# Minibinder variants against threonylcarbamoyl-AMP synthase

Target, bacterial threonylcarbamoyl-AMP synthase: MRSLKSVFSNDEVFAHPTEGVWGLGCNPFSSKAVENLFELKKRPKNKAVIVLAGNKNHLRPFIENLTQSEKKDLYEKWPGPHTWLIPALDSIPKWLKGDTGMVALRLSSHPDVIGITNELNSPICSTSANLSGEETAKNKAEIKKIFGPDLYIADGRLGKLNKPSSVQELITGKWIRK

Starting binder: SMSIPELIRAVFEEPDELDIEDLEILMIMVHARKVKARRRLRAGRGDAEEVAQYEELDARITALLEERRQ

The two are predicted to dock like this:
Amino acid sequence: MRSLKSVFSNDEVFAHPTEGVWGLGCNPFSSKAVENLFELKKRPKNKAVIVLAGNKNHLRPFIENLTQSEKKDLYEKWPGPHTWLIPALDSIPKWLKGDTGMVALRLSSHPDVIGITNELNSPICSTSANLSGEETAKNKAEIKKIFGPDLYIADGRLGKLNKPSSVQELITGKWIRK
Amino acid sequence: SMSIPELIRAVFEEPDELDIEDLEILMIMVHARKVKARRRLRAGRGDAEEVAQYEELDARITALLEERRQ
């Protein structure tokens, strides 16, 4: 029987709940794991992912060079369903910053996200659980139908968010999605 | 990686080929390039026309997103 920790450490992909949709998650620091994520999504045209955590200490490597004022701004929205885009340091893996040069971060208050990231003692790379242009999976049965019976599905349930998470650039304040 | 002429074509001439997710990614890219171009201009190695082009692209993408989300 596979565990979440073994799936993560073996560069495998897993499904997980979030505030509003099921996500596909993996180790953000492994190029192999992120490649497996995009293979499972059938190499989508856009490769948007976030770095998702339930513990702010897991996001420290991504925000350490921000000013005190900028860090204060993060925590006016966090924890919560708000994704901050920040300029990626050179040390940030290229697969997390894509063509934009921005890394997308979210500190979630969702109990199952908190539980998953605490069990792994790591943030996760995350993207919506759908094939390109299709609706996200609504439950575990749909996840298995879309992605196959061998995909590990973490325990938990969707939250009650009634809209997509917001997306905003930290440095400029530019809203991408409200 | 799209050039300015390619961006202009995509968002002004062929916007129907772009969905909301495409436009969001283009918005992030164009905004980052605009900030970099402004920095180069302040440092004396920039081009004011380049900055103006990115400002126009940013405004166009913003308008397309607003229209599509109604």

All structures and binding effects here are predicted by computation, not measured in a laboratory.

## Along binder helix 2

Round 1. Predicted consequence of E21N: much weaker binding than the starting design, which serves as the first reference. Binder Glu21 has no steady contact with the target, yet a shorter, neutral asparagine leaves the complex without a reliable model. The contacts do not explain this loss.

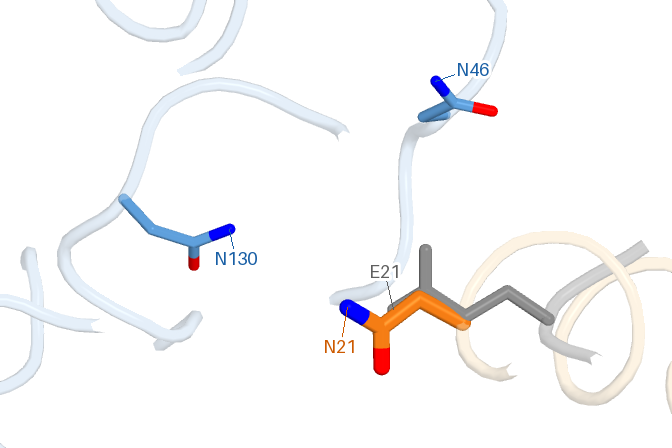
E21N, with the old side chain in gray, the new one in orange, and target Asn46 and Asn130 in blue. Dashes in these pictures mark polar contacts in a single prediction; the text counts only contacts that most of the models share.

Round 2. Bearing the M27F mutation, the binder is predicted to bind far less strongly than the reference. Binder Met27 lies against target Lys174 and Ile176, whose side-chain carbons offer a nonpolar surface. Phenylalanine is also nonpolar, but the variant cannot be placed with confidence. A rigid ring may not fit where a flexible chain does.

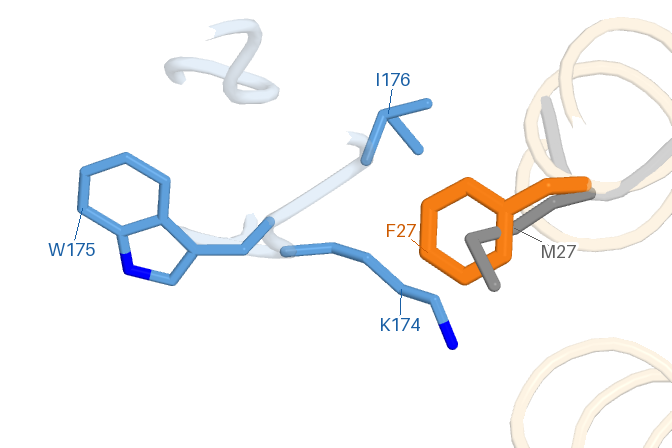
M27F laid onto the reference pose, with target Lys174, Trp175 and Ile176.

Round 3. My expectation from the model is that M27W greatly weakens binding. Tryptophan puts a still larger ring where binder Met27 meets target Lys174 and Ile176, and again no dependable complex emerges. The two aromatic variants suggest limited room, and Met27 stays for now.

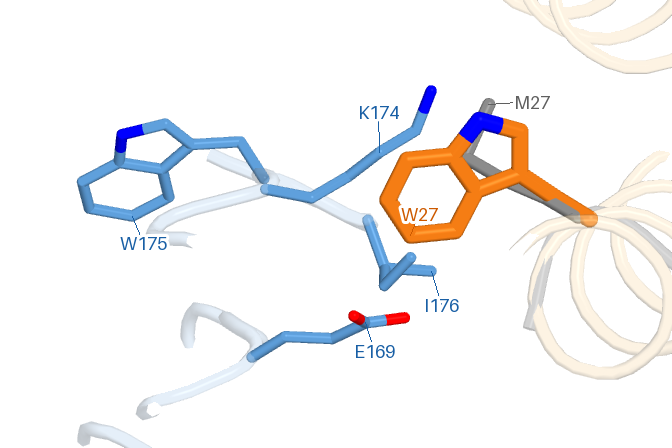
M27W superimposed on the reference pose, with target Glu169, Lys174, Trp175 and Ile176.

Round 4. The E24I variant loses much of the reference's predicted affinity. Binder Glu24 rests against target Ile176 and forms a salt bridge with target Arg177. Isoleucine could supply nonpolar contact but cannot pair with a charge. Its placement is uncertain, so the missing salt bridge is only a likely cause.

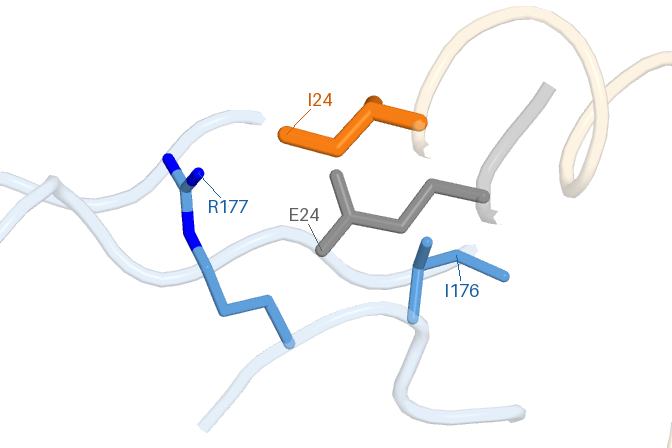
E24I beside target Ile176 and Arg177.

## Helix 3 and the interface edges

Round 5. Think of T62Y as a large downgrade to predicted binding. Binder Thr62, in helix 3, only grazes target Lys174. Tyrosine offers more reach, but the variant has no trustworthy bound arrangement. Its bulk might disturb the surroundings of that lysine, which also forms a salt bridge with binder Asp58.

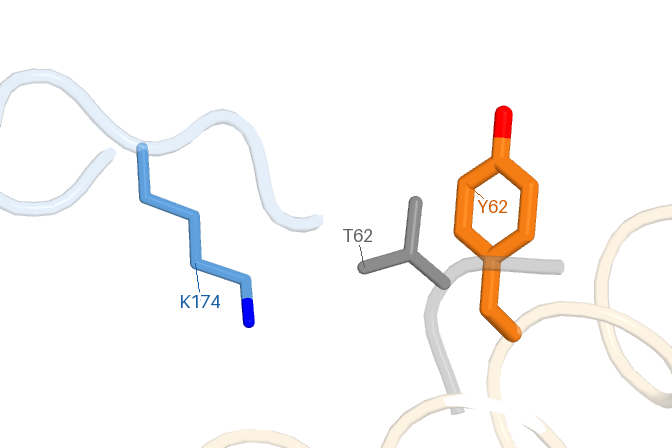
T62Y beside target Lys174.

Round 6. Assessed E21H; in the prediction, the binder falls far short of the reference. Back in helix 2, histidine replaces a glutamate with no stable target partner, and the binding mode becomes uncertain. Both histidine and asparagine remove a negative charge, which may matter even without a persistent contact.

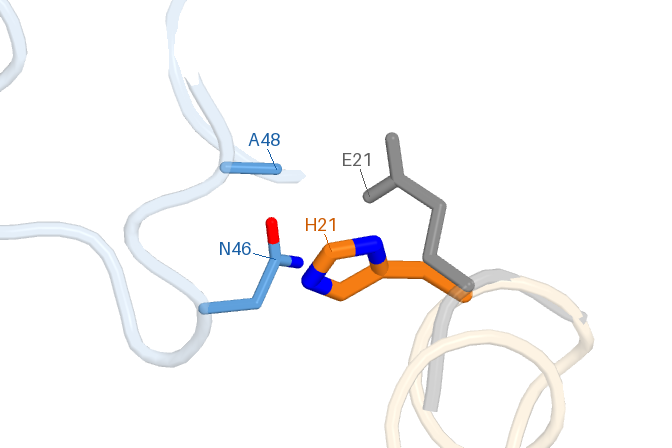
E21H overlaid on the reference pose, with target Asn46 and Ala48.

Round 7. Computed consequence of R69S: sharply weakened binding. Binder Arg69, at the end of helix 3, donates a hydrogen bond to the backbone of target Ile176. Serine is probably too short to reach it, though the variant gives no firm structure to check. The starting design remains the reference.

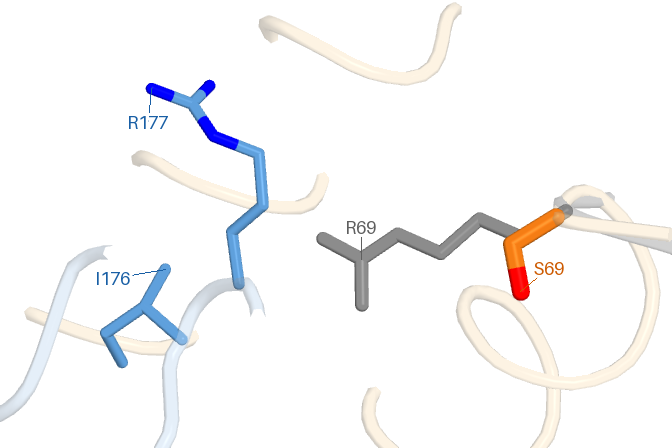
R69S laid onto the reference pose, with target Ile176 and Arg177.

## The middle of helix 2

Round 8. With M27L, the binder is predicted to hold the target far more strongly. Binder Leu27 sits against target Lys174 and Ile176, just as methionine does, so the contact partners alone do not explain the gain. Leucine may fit this surface more closely, and it has less flexibility to lose on binding. The M27L variant becomes the reference.

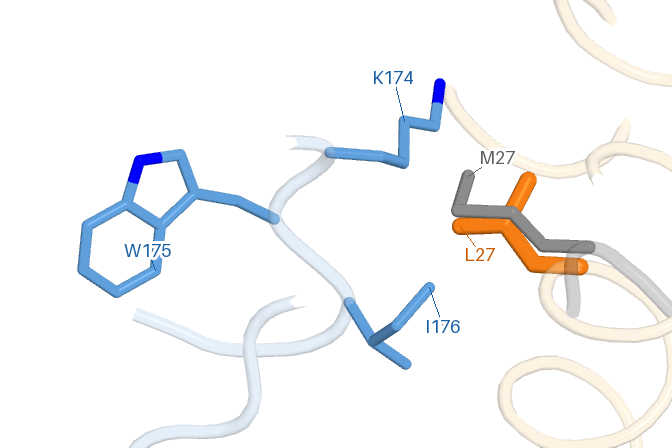
M27L with target Lys174, Trp175 and Ile176.

Round 9. My reading of the prediction is that M29L strengthens binding. Binder Met29 merely brushes target Thr100, whereas Leu29 settles against both Asp99 and Thr100 in that target loop. The broader contact plausibly outweighs a loss elsewhere, as binder His31 stops packing against target Glu169. M29L is carried forward with M27L.

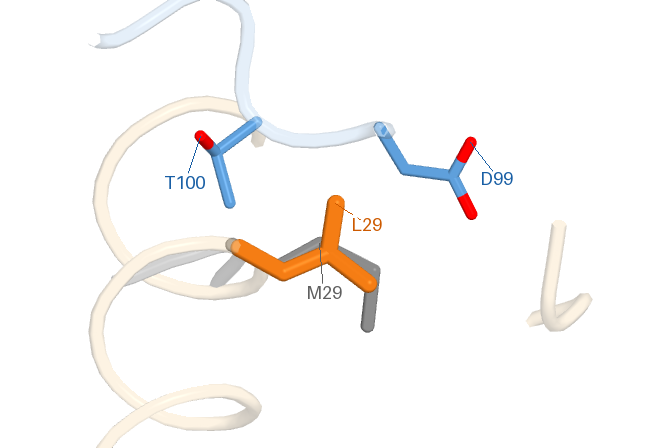
M29L beside target Asp99 and Thr100.

Round 10. The L27I variant suffers a large drop in computed affinity. Binder Leu27 contacts target Lys174 and Ile176, while its isomer yields no convincing complex. Isoleucine branches closer to the backbone, which changes its shape and suits a helix less well. Size and hydrophobicity alone seem insufficient here, and Leu27 is retained.

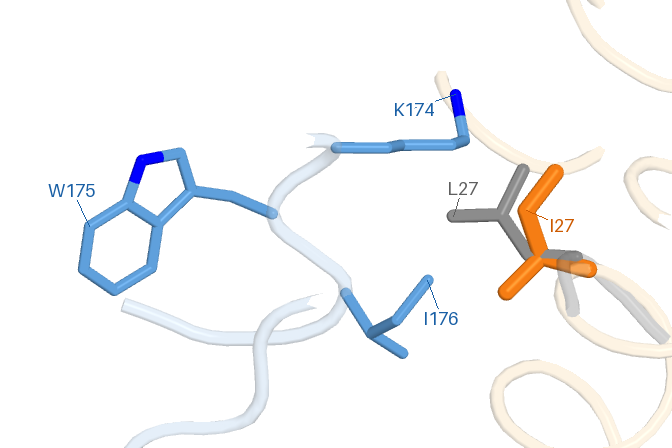
L27I with target Lys174, Trp175 and Ile176.

## The end of helix 3

Round 11. Think of R69I as a major setback for modelled binding. In the current reference, binder Arg69 hydrogen-bonds to the backbone of target Ile176 and leans on target Arg177. Ile69 makes no lasting target contact. A close approach of like charges, binder Lys34 and target Lys174, also disappears, but any relief appears too small to compensate.

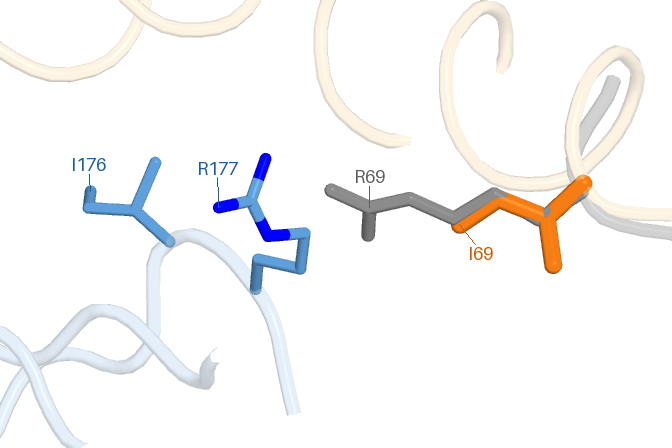
R69I with target Ile176 and Arg177.

Round 12. Assessed R69K; the binder is predicted to underperform the reference by a wide margin. Lysine keeps the positive charge, yet the model cannot settle on how the variant binds. Arginine's longer reach and flat guanidinium group may be what the contacts with target Ile176 and Arg177 require, which would also account for serine and isoleucine. Binder Arg69 stays.

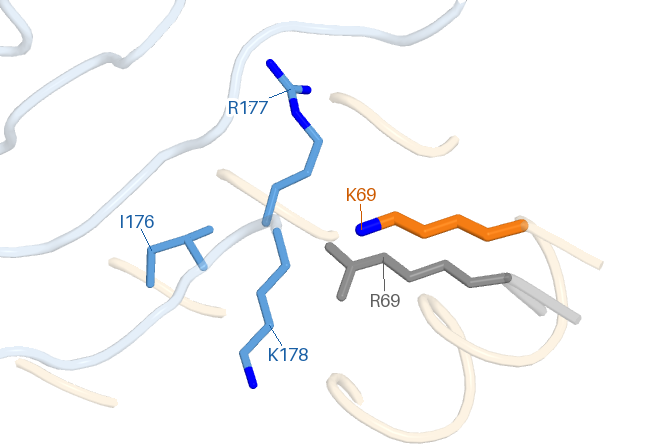
R69K with target Ile176, Arg177 and Lys178.

## Early helix 2 and the binder's N-terminus

Round 13. Predicted consequence of I25H: much stronger binding. Binder Ile25 lies against target Asn46 and Ala48, whereas His25 instead forms a hydrogen bond with target Asp99. Elsewhere, binder His31 regains its packing against target Glu169 and adds a hydrogen bond to target Thr172. A polar ring seems well suited to the acidic aspartate, although the changes at His31 may contribute too. I25H joins M27L+M29L in the reference.

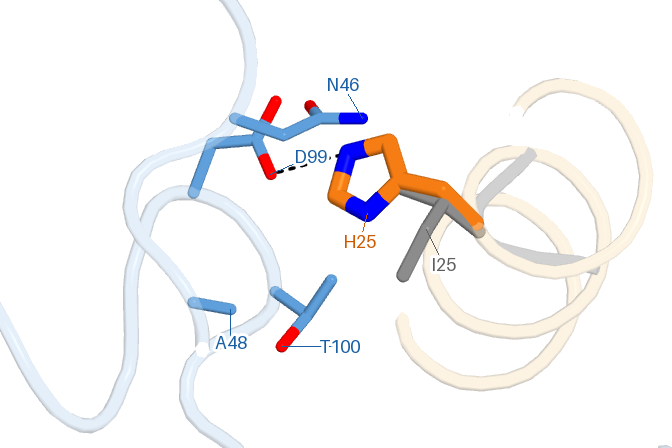
I25H among target Asn46, Ala48, Asp99 and Thr100.

Round 14. Bearing E21Y, the binder is expected to bind about as strongly as the reference. By this stage binder Glu21 forms a salt bridge with target Arg43, and Tyr21 trades it for a backbone hydrogen bond with target Asn46. The exchange may be roughly even. Negative charge is therefore not always needed here, though the asparagine and histidine variants come from a different reference and cannot be compared directly. Glu21 is kept.

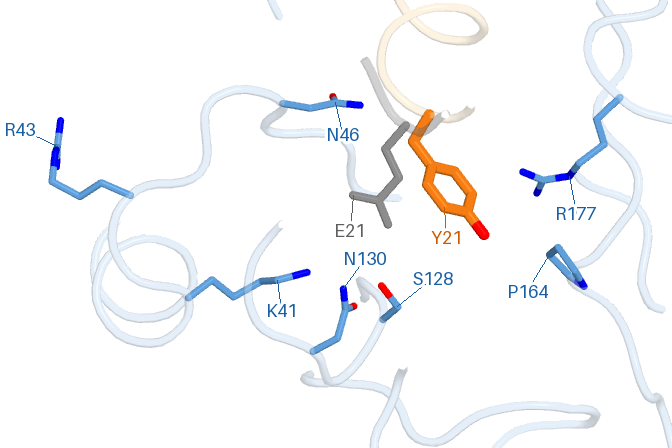
E21Y with surrounding target residues, including Lys41, Arg43, Asn46 and Asn130.

Round 15. My guess, based on the model, is that S3T leaves binding essentially unchanged. Binder position 3 lies in a loop, where neither serine nor threonine steadily touches the target. A conservative change away from the interface would be expected to matter little, and it is not carried forward.

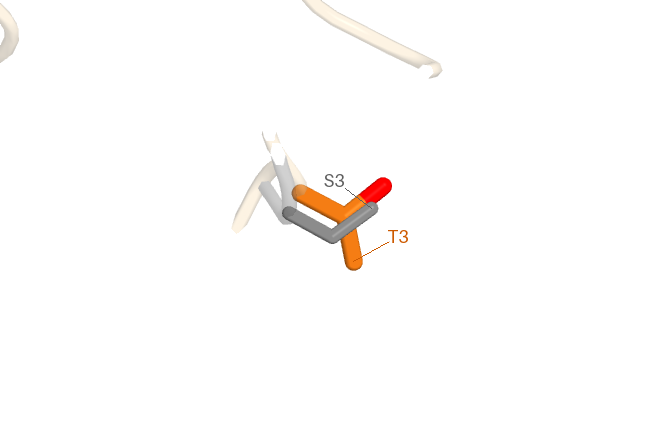
S3T, with no target residue close enough to be drawn.

## The interface as a whole

The best design of the series is I25H+M27L+M29L. It has a confidently modelled interface and is predicted to bind far better than the start.

Final binder: SMSIPELIRAVFEEPDELDIEDLEHLLILVHARKVKARRRLRAGRGDAEEVAQYEELDARITALLEERRQ

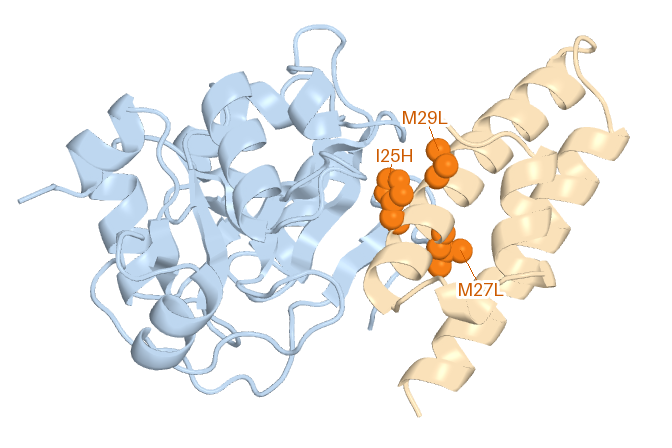
The final complex, with the target in pale blue, the binder in pale orange and the I25H+M27L+M29L side chains as orange spheres.

The predictions favor a binder helix with an aliphatic center: Leu27 against target Lys174 and Ile176, Ile28 against target Leu85, Thr100 and Ile176, and Leu29 against target Asp99 and Thr100. Leucine is preferred to methionine at both 27 and 29.

Around this center, they favor specific polar partners. Binder His25 hydrogen-bonds to target Asp99, binder Glu24 pairs with target Arg177, and binder Arg69 reaches the backbone of target Ile176. The final model also has hydrogen bonds from binder His31 to target Glu169 and Thr172 and from binder Asp19 to the backbone of target Gly133, plus a salt bridge from binder Asp58 to target Lys174. Like Ile28, these three binder residues are untested by mutation.

On the binder, the predictions argue against aromatic rings or isoleucine at 27, a nonpolar replacement for Glu24, tyrosine at 62, and replacing Arg69, even with lysine. Position 21 calls for care: asparagine and histidine fare poorly in the starting design, while in the final one tyrosine does about as well as the glutamate paired with target Arg43.